Target: Chemoreceptor zinc-binding domain-containing protein, from Noviherbaspirillum (possibly one domain of the full sequence).

Target sequence: MPGIAIRIVGMAYIRRRACYDDLLAARQIYSTCIIAAPSRRRSARSHIEGNMNLEEALAKEGEIRPKLLAAITGKYQLDAKGVARVDACALGNWLHGEAESKFPLVKSYTPCVEAHDAFHAELEKVVRQINLGEYEQAQAMLGNGTPCTKAFVAMVAATRQFKKDARL

Starting binder, 64 residues: EPPAVRALREIIRYLREREPDSADQLERFLQQFLEDGPLSEEQIREMYAIVQILRNFFLGPGQQ

Nothing here was tested at the bench: the structures and the effects on binding alike are a model's predictions.

## L to D at position 54

The starting design served as the first parent, meaning the best design so far against which each new one is compared. The first replacement was L to D at position 54, in the binder's third helix. In the parent, L54 only just reached two hydrophobic target residues, F152 and V153.

L to D at position 54 was likely a large setback, and the parent stayed as it was. The model could not settle the complex into a reliable arrangement, so the new contacts of D54 cannot be read. The probable reason is polarity: a charged carboxylate is poorly suited to a place beside phenylalanine and valine.

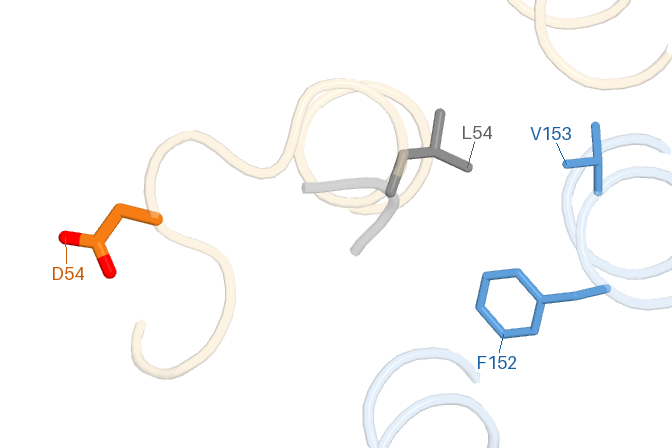
The L to D replacement at position 54, laid onto the earlier design's pose, with the old side chain gray, the new one orange, and the target's F152 and V153 blue. Only one of the repeated predictions is pictured each time, with dashes for its possible hydrogen bonds; the description keeps to bonds found in a majority of the models.

## S to L at position 22, Q to E at position 43

Two replacements came together: S to L at position 22, in the second helix, and Q to E at position 43, in the third. S22 sat against the target's V153, while Q43 had no lasting contact with the target.

Under this pair, affinity for the target was predicted to go down sharply, and the parent was kept. On paper the contacts looked richer. L22 reached the target's K150 as well as V153, and E43 formed a salt bridge with R160. But the binder shifted on the target, and the side chain of E19 lost its hydrogen bonds to G145 and T149. The larger side chain at 22 may have forced that shift, though the pair does not show which replacement was responsible.

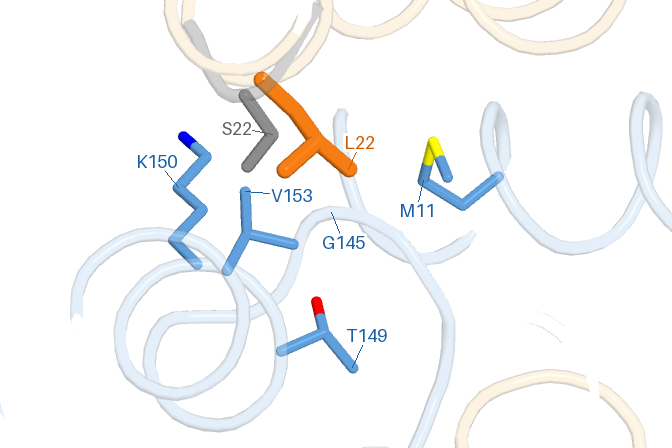
The S to L replacement at position 22, with the old binder laid onto the new pose, near the target's K150, V153, T149 and G145.

## L to F at position 26, F to Y at position 29

Both replacements fell in the second helix: L to F at position 26 and F to Y at position 29. L26 rested on the target's V153, and F29 lay against the target's R160.

The double variant, modelled in complex with the target, was seemingly a much weaker binder, so the parent did not change. F26 kept V153 and added V156, and Y29 still lay against R160. The one recorded loss was elsewhere, where the binder's E46 gave up its salt bridge with R160. That lost charge pairing may have contributed, but it hardly seems enough to account for so large a drop.

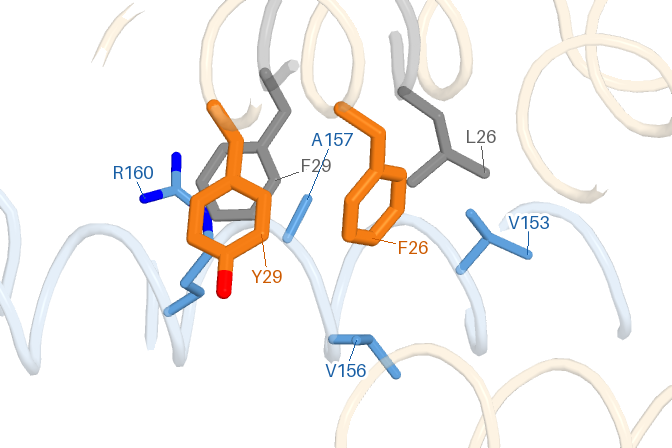
The L to F and F to Y replacements at positions 26 and 29, shown with the target's V153, V156, A157 and R160.

## F to H at position 57

Position 57 lies late in the third helix. F57 was the binder's most heavily engaged aromatic residue, in contact with the target's G62, R65, F119, T149 and F152, while its backbone hydrogen bonded to R65. The replacement was F to H.

Against the parent, F to H at position 57 was predicted to be much weaker, and it was not carried forward. H57 kept only R65 and F152. New contacts from the binder's E46 to the target's E55 and K163, and from Q63 to R65, did not make up for this. Histidine is smaller and more polar than phenylalanine, which probably left this largely hydrophobic site poorly filled.

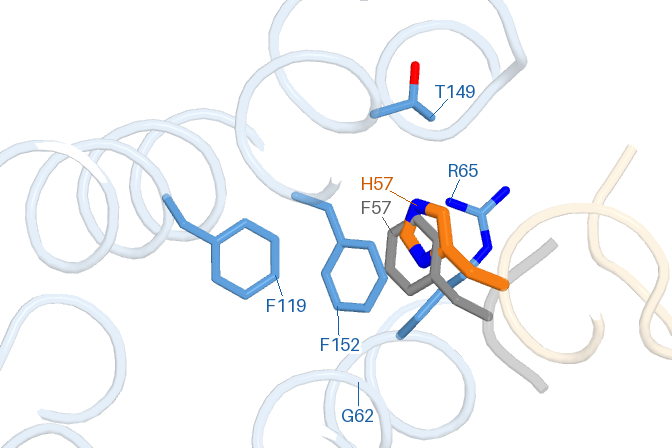
The F to H replacement at position 57, shown with the target's G62, R65, F119, T149 and F152.

## D to H at position 21, I to V at position 50

The next design combined D to H at position 21, in the second helix, with I to V at position 50, in the third. D21 came only marginally within reach of the target's K150. I50 was more firmly placed, against the target's V156 and R160.

This variant was expected to bind the target less tightly than the parent, which therefore remained. H21 had no lasting contact with the target, V50 kept only a marginal one with V156, and the binder's Q25 moved away from A157. Valine is shorter than isoleucine, which fits the thinner contact at 50, but the loss of an acid near K150 could have mattered too.

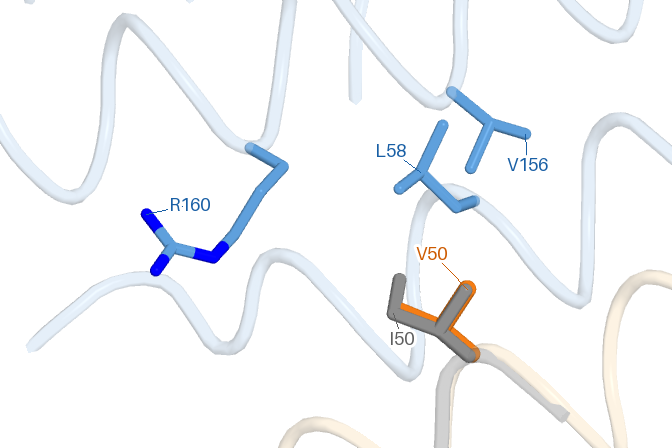
The I to V replacement at position 50, shown with the target's L58, V156 and R160.

## E to P at position 46

E46, in the third helix, faced a mixed environment. It formed salt bridges with the target's R160 and K163, yet also lay close to E55, which carries the same negative charge. The replacement was E to P.

E to P at position 46 was likely a setback, and the parent was retained. P46 made only slight contact with E55 and K163, and a new hydrogen bond between the binder's Q63 and the target's R65 did not rescue the design. The simplest inference is that losing the negative charge beside two basic residues cost more than relieving the repulsion from E55 returned.

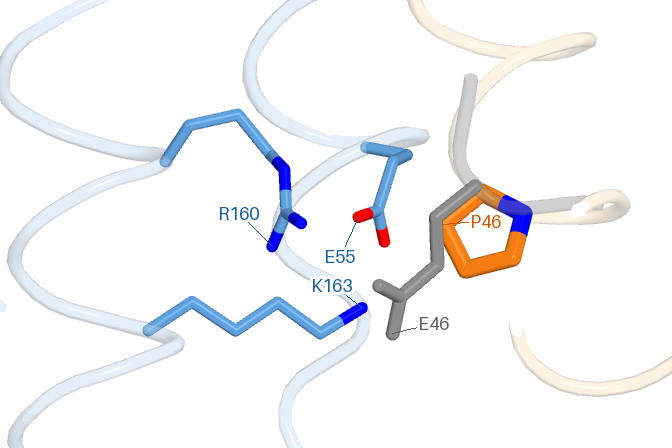
The E to P replacement at position 46, shown with the target's E55, R160 and K163.

## Q to D at position 32, V to A at position 51

Here Q to D at position 32, in the second helix, was joined by V to A at position 51, in the third. Q32 grazed the target's Q161, and V51 did not touch the target in any lasting way.

Under this pair, affinity for the target was predicted to go up, and the design became the new parent. D32 came just within reach of the target's K164, while A51 remained out of contact. Nearby, the binder's L54 settled against F152 and V156. An acid close to a lysine is plausible chemistry, but the two replacements were never separated, so neither can claim the gain.

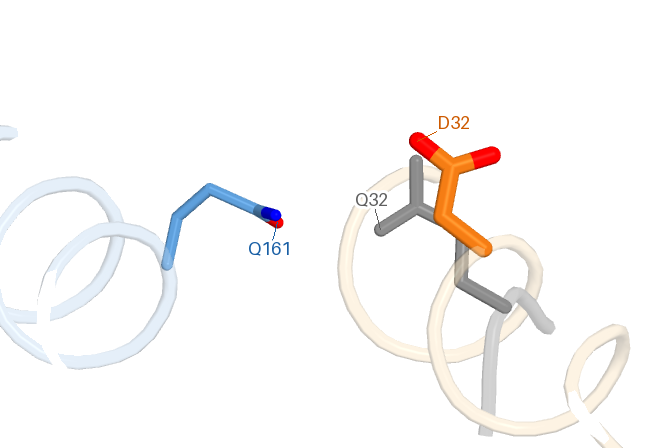
The Q to D replacement at position 32, shown with the target's Q161.

## F to L at position 33, F to V at position 57

Two aromatic residues were replaced at once: F to L at position 33, in the second helix, and F to V at position 57, in the third. In the new parent, F33 lay against the target's R160 and K164. F57 still contacted G62, R65, T149 and F152, with its backbone hydrogen bonded to R65.

The double variant, modelled in complex with the target, was seemingly a much weaker binder, and the parent stood. No trustworthy arrangement emerged, so the new contacts are unknown. Both replacements removed an aromatic ring and reduced bulk. At 57 this echoes the histidine result, although the pair leaves the share of each position open.

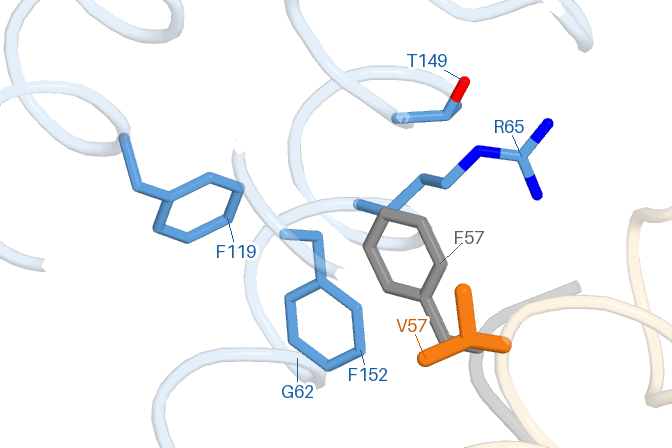
The F to V replacement at position 57, laid onto the earlier design's pose, near the target's G62, R65, F119, T149 and F152.

## F to W at position 33, D to W at position 36

Tryptophan was placed at two positions of the second helix, with F to W at 33 and D to W at 36. F33 contacted the target's R160 and K164, and D36 formed a salt bridge with K164.

Against the parent, this pair was predicted to be about equivalent, and the parent was kept. W33 held on to R160, and W36 lay against K164 in place of the salt bridge. Broad aromatic contact with the basic side chains may have offset the lost charge pairing, though a gain at one position could equally hide a loss at the other.

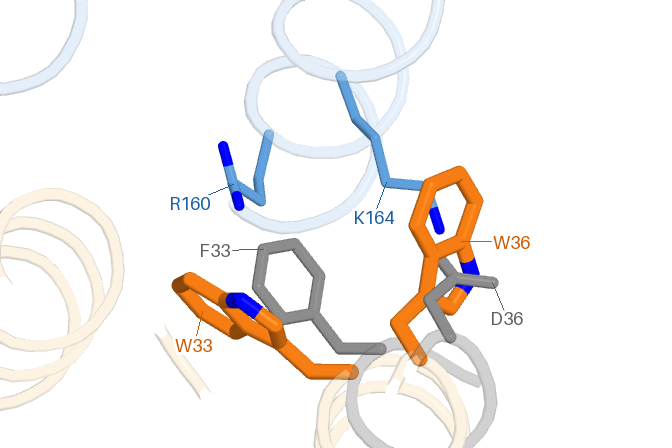
The F to W and D to W replacements at positions 33 and 36, shown with the target's R160 and K164.

## I to T at position 53, L to V at position 54

These neighbors in the third helix were replaced together: I to T at position 53 and L to V at position 54. I53 rested on the target's E55, L58, A59 and F152, and L54 on F152 and V156.

This variant was expected to bind the target about as tightly as the parent, which was not replaced. T53 gave up E55 but kept L58, A59 and F152. V54 gave up F152 but kept V156. The likely reason for the small effect is that both smaller side chains preserved much of the hydrophobic contact.

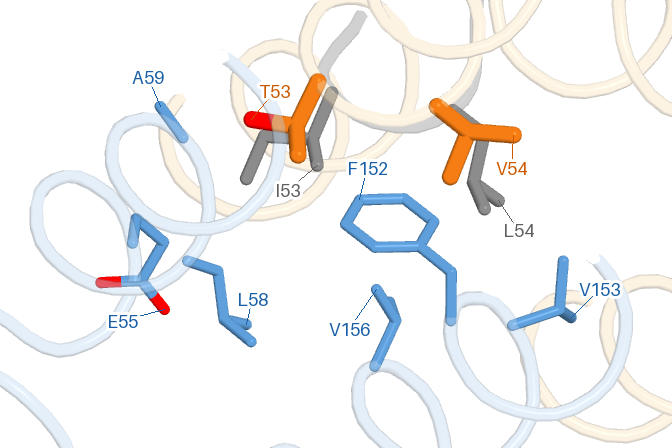
The I to T and L to V replacements at positions 53 and 54, shown with the target's E55, L58, A59, F152, V153 and V156.

## S to A at position 22

Position 22 was revisited with a single replacement, S to A. S22 still sat against the target's V153. The change removes little more than a hydroxyl group.

S to A at position 22 was likely a large setback, and the parent was unchanged. A22 kept V153, and the binder's E46 even gained contact with the target's K163. The contacts therefore do not explain the result. Loss of the hydroxyl is the obvious suspect, yet no hydrogen bond from it to the target was seen.

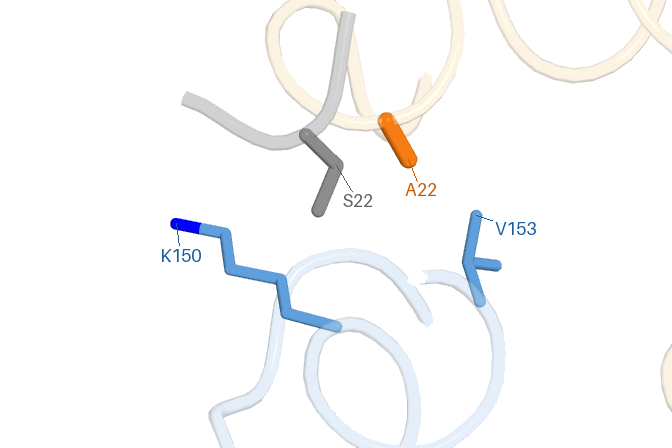
The S to A replacement at position 22, shown with the target's K150 and V153.

## L to D at position 15, L to I at position 26

This design paired L to D at position 15, in the first helix, with L to I at position 26, in the second. L15 lay at the margin of contact with the target's V153, and L26 rested on the same residue more firmly.

Under this pair, affinity for the target was predicted to go down, and the parent remained. Neither D15 nor I26 kept a lasting contact with the target. The binder shifted, and E19 exchanged its bonds to G145 and T149 for one to N144. Putting a charge where leucine had neared a valine is a plausible cause, but the change at 26 cannot be excluded.

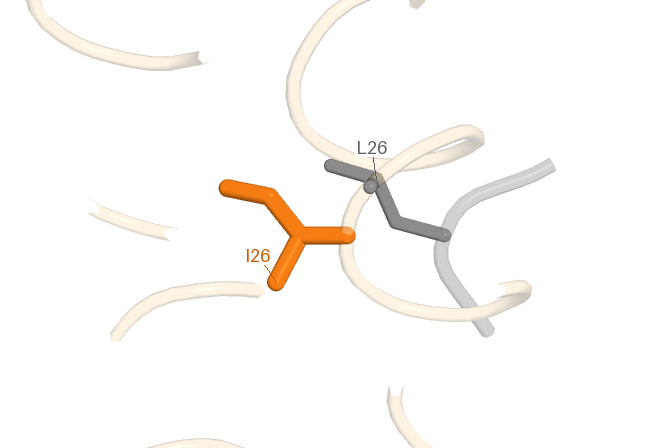
The L to I replacement at position 26, with the old binder laid onto the new pose and no target residue near enough to be drawn.

## M to I at position 47

M47, in the third helix, had no lasting contact with the target. It was replaced alone, M to I.

The variant, modelled in complex with the target, was seemingly a stronger binder, and it became the new parent. I47 did not touch the target either. Elsewhere the binder's F29 gained the target's A157, while L54 lost V156. Those small exchanges do not clearly explain the gain. Any benefit was presumably indirect, perhaps through the way the branched side chain fits within the binder itself.

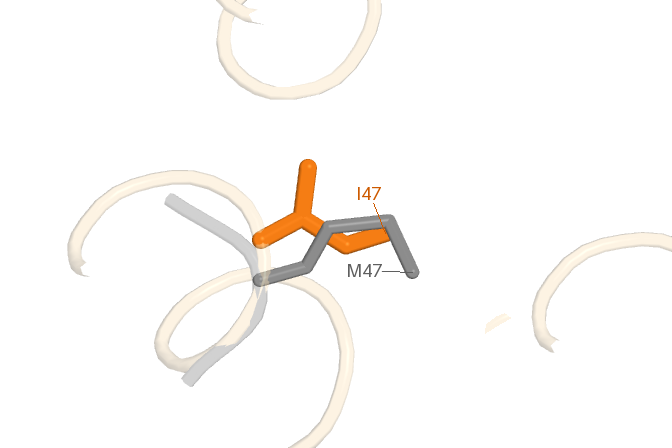
The M to I replacement at position 47, where no target residue is near enough to be drawn.

## S to F at position 22, A to N at position 49

Here S to F at position 22 was combined with A to N at position 49, in the third helix. S22 sat against the target's V153, and A49 against the target's E55.

Against the parent, this pair was predicted to be much weaker, and it was set aside. F22 and N49 kept the contacts of the residues they replaced, and I50 gained R160. The binder's E19, however, lost G145, T149 and its side-chain hydrogen bond to the backbone of K150. The bulk of phenylalanine at 22 may have disturbed this neighboring region, though the part played by N49 is unknown.

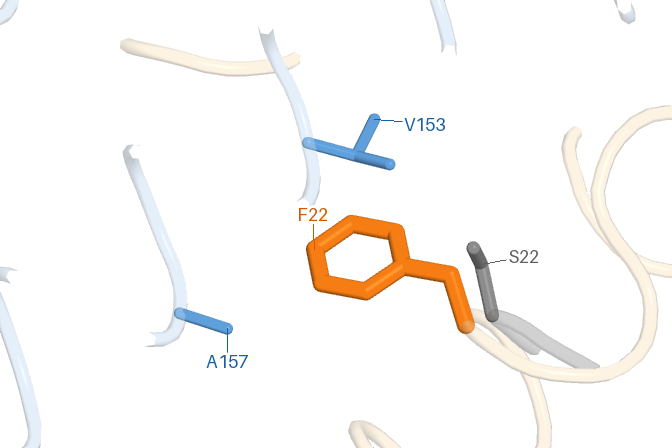
The S to F replacement at position 22, with the old binder laid onto the new pose, near the target's V153 and A157.

## E to Q at position 46

Position 46 was tried again with E to Q, which nearly preserves size but removes the charge. E46 still paired with the target's R160 and K163 and still lay near E55.

This variant was expected to bind the target less tightly than the parent, which was kept. Q46 hydrogen bonded to R160, but both salt bridges were gone. As with proline, the loss of negative charge beside two basic residues is the likely reason.

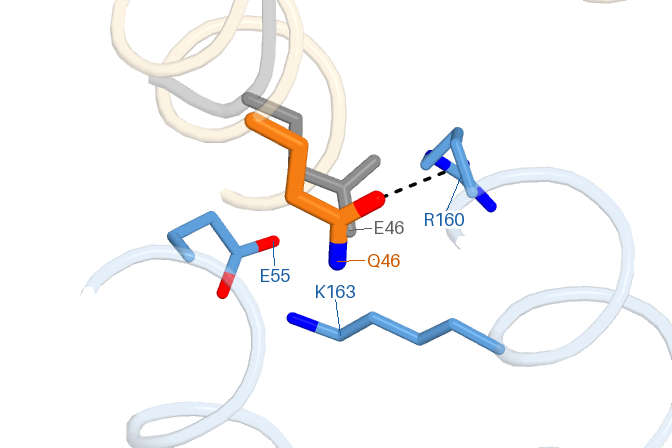
The E to Q replacement at position 46, shown with the target's E55, R160 and K163.

## E to D at position 19, F to H at position 58

The last design joined E to D at position 19, in a loop, with F to H at position 58, late in the third helix. The side chain of E19 hydrogen bonded to T149 and to the backbone of G145 and K150. F58 lay against the target's T149 and V153.

The pair was likely an improvement, and it became the parent. D19 formed a salt bridge with K150. H58 hydrogen bonded to N144 through both backbone and side chain, and contacted T149 and F152. D21 also gained a salt bridge with K150, and L15 reached N144, while Y14 and R18 lost their contacts there. Polar H58 seems well suited to N144, but the credit belongs to the pair.

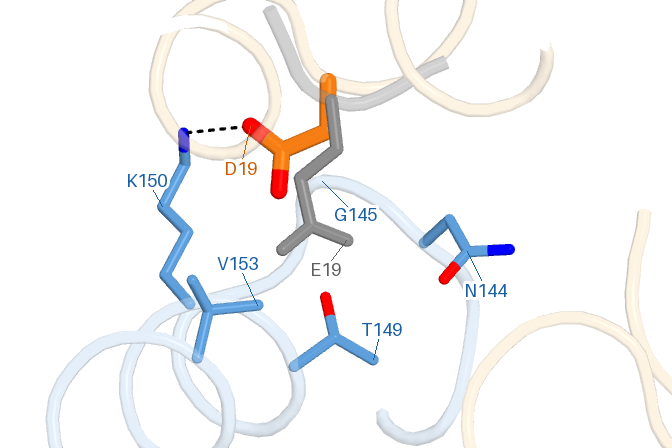
The E to D replacement at position 19, shown with the target's N144, G145, T149, K150 and V153.

The best design overall was this last one, predicted to be a far stronger binder than the starting design, with a confidently modelled interface.

Final binder sequence: EPPAVRALREIIRYLRERDPDSADQLERFLQDFLEDGPLSEEQIREIYAIAQILRNFHLGPGQQ

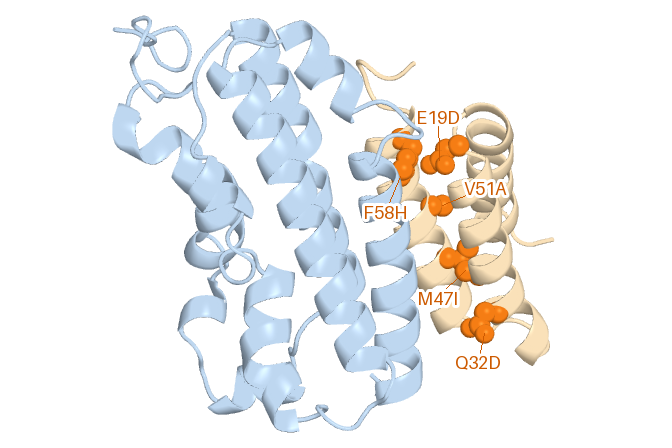
The whole final complex, with the target pale blue, the binder pale orange, and the side chains that differ from the start shown as orange spheres.

## What this target wants from a binder

The predictions favor a hydrophobic third helix set against the target's L58, A59, F119 and F152. Position 57 carries most of this contact and calls for phenylalanine: histidine alone was costly, and valine failed in a pair. Position 54 should stay hydrophobic, since aspartate was ruinous, while valine was tolerated alongside threonine at 53.

Around this core, the target's K150, R160, K163 and K164 favor acids. The clearest case is E46, where both uncharged replacements lost ground despite the nearby E55. Acids at 19, 21 and 32 fit the same pattern, but only paired changes tested them. At 36, tryptophan passed in place of aspartate when 33 also became tryptophan.

Position 22 favors serine: alanine alone was costly, and leucine and phenylalanine failed in pairs, for reasons the contacts leave unclear. Histidine at 58 looks promising beside N144, and isoleucine at 47 helped without touching the target. What to avoid is a charge facing the hydrophobic patch, a loss of bulk at 57, and the removal of the acid at 46.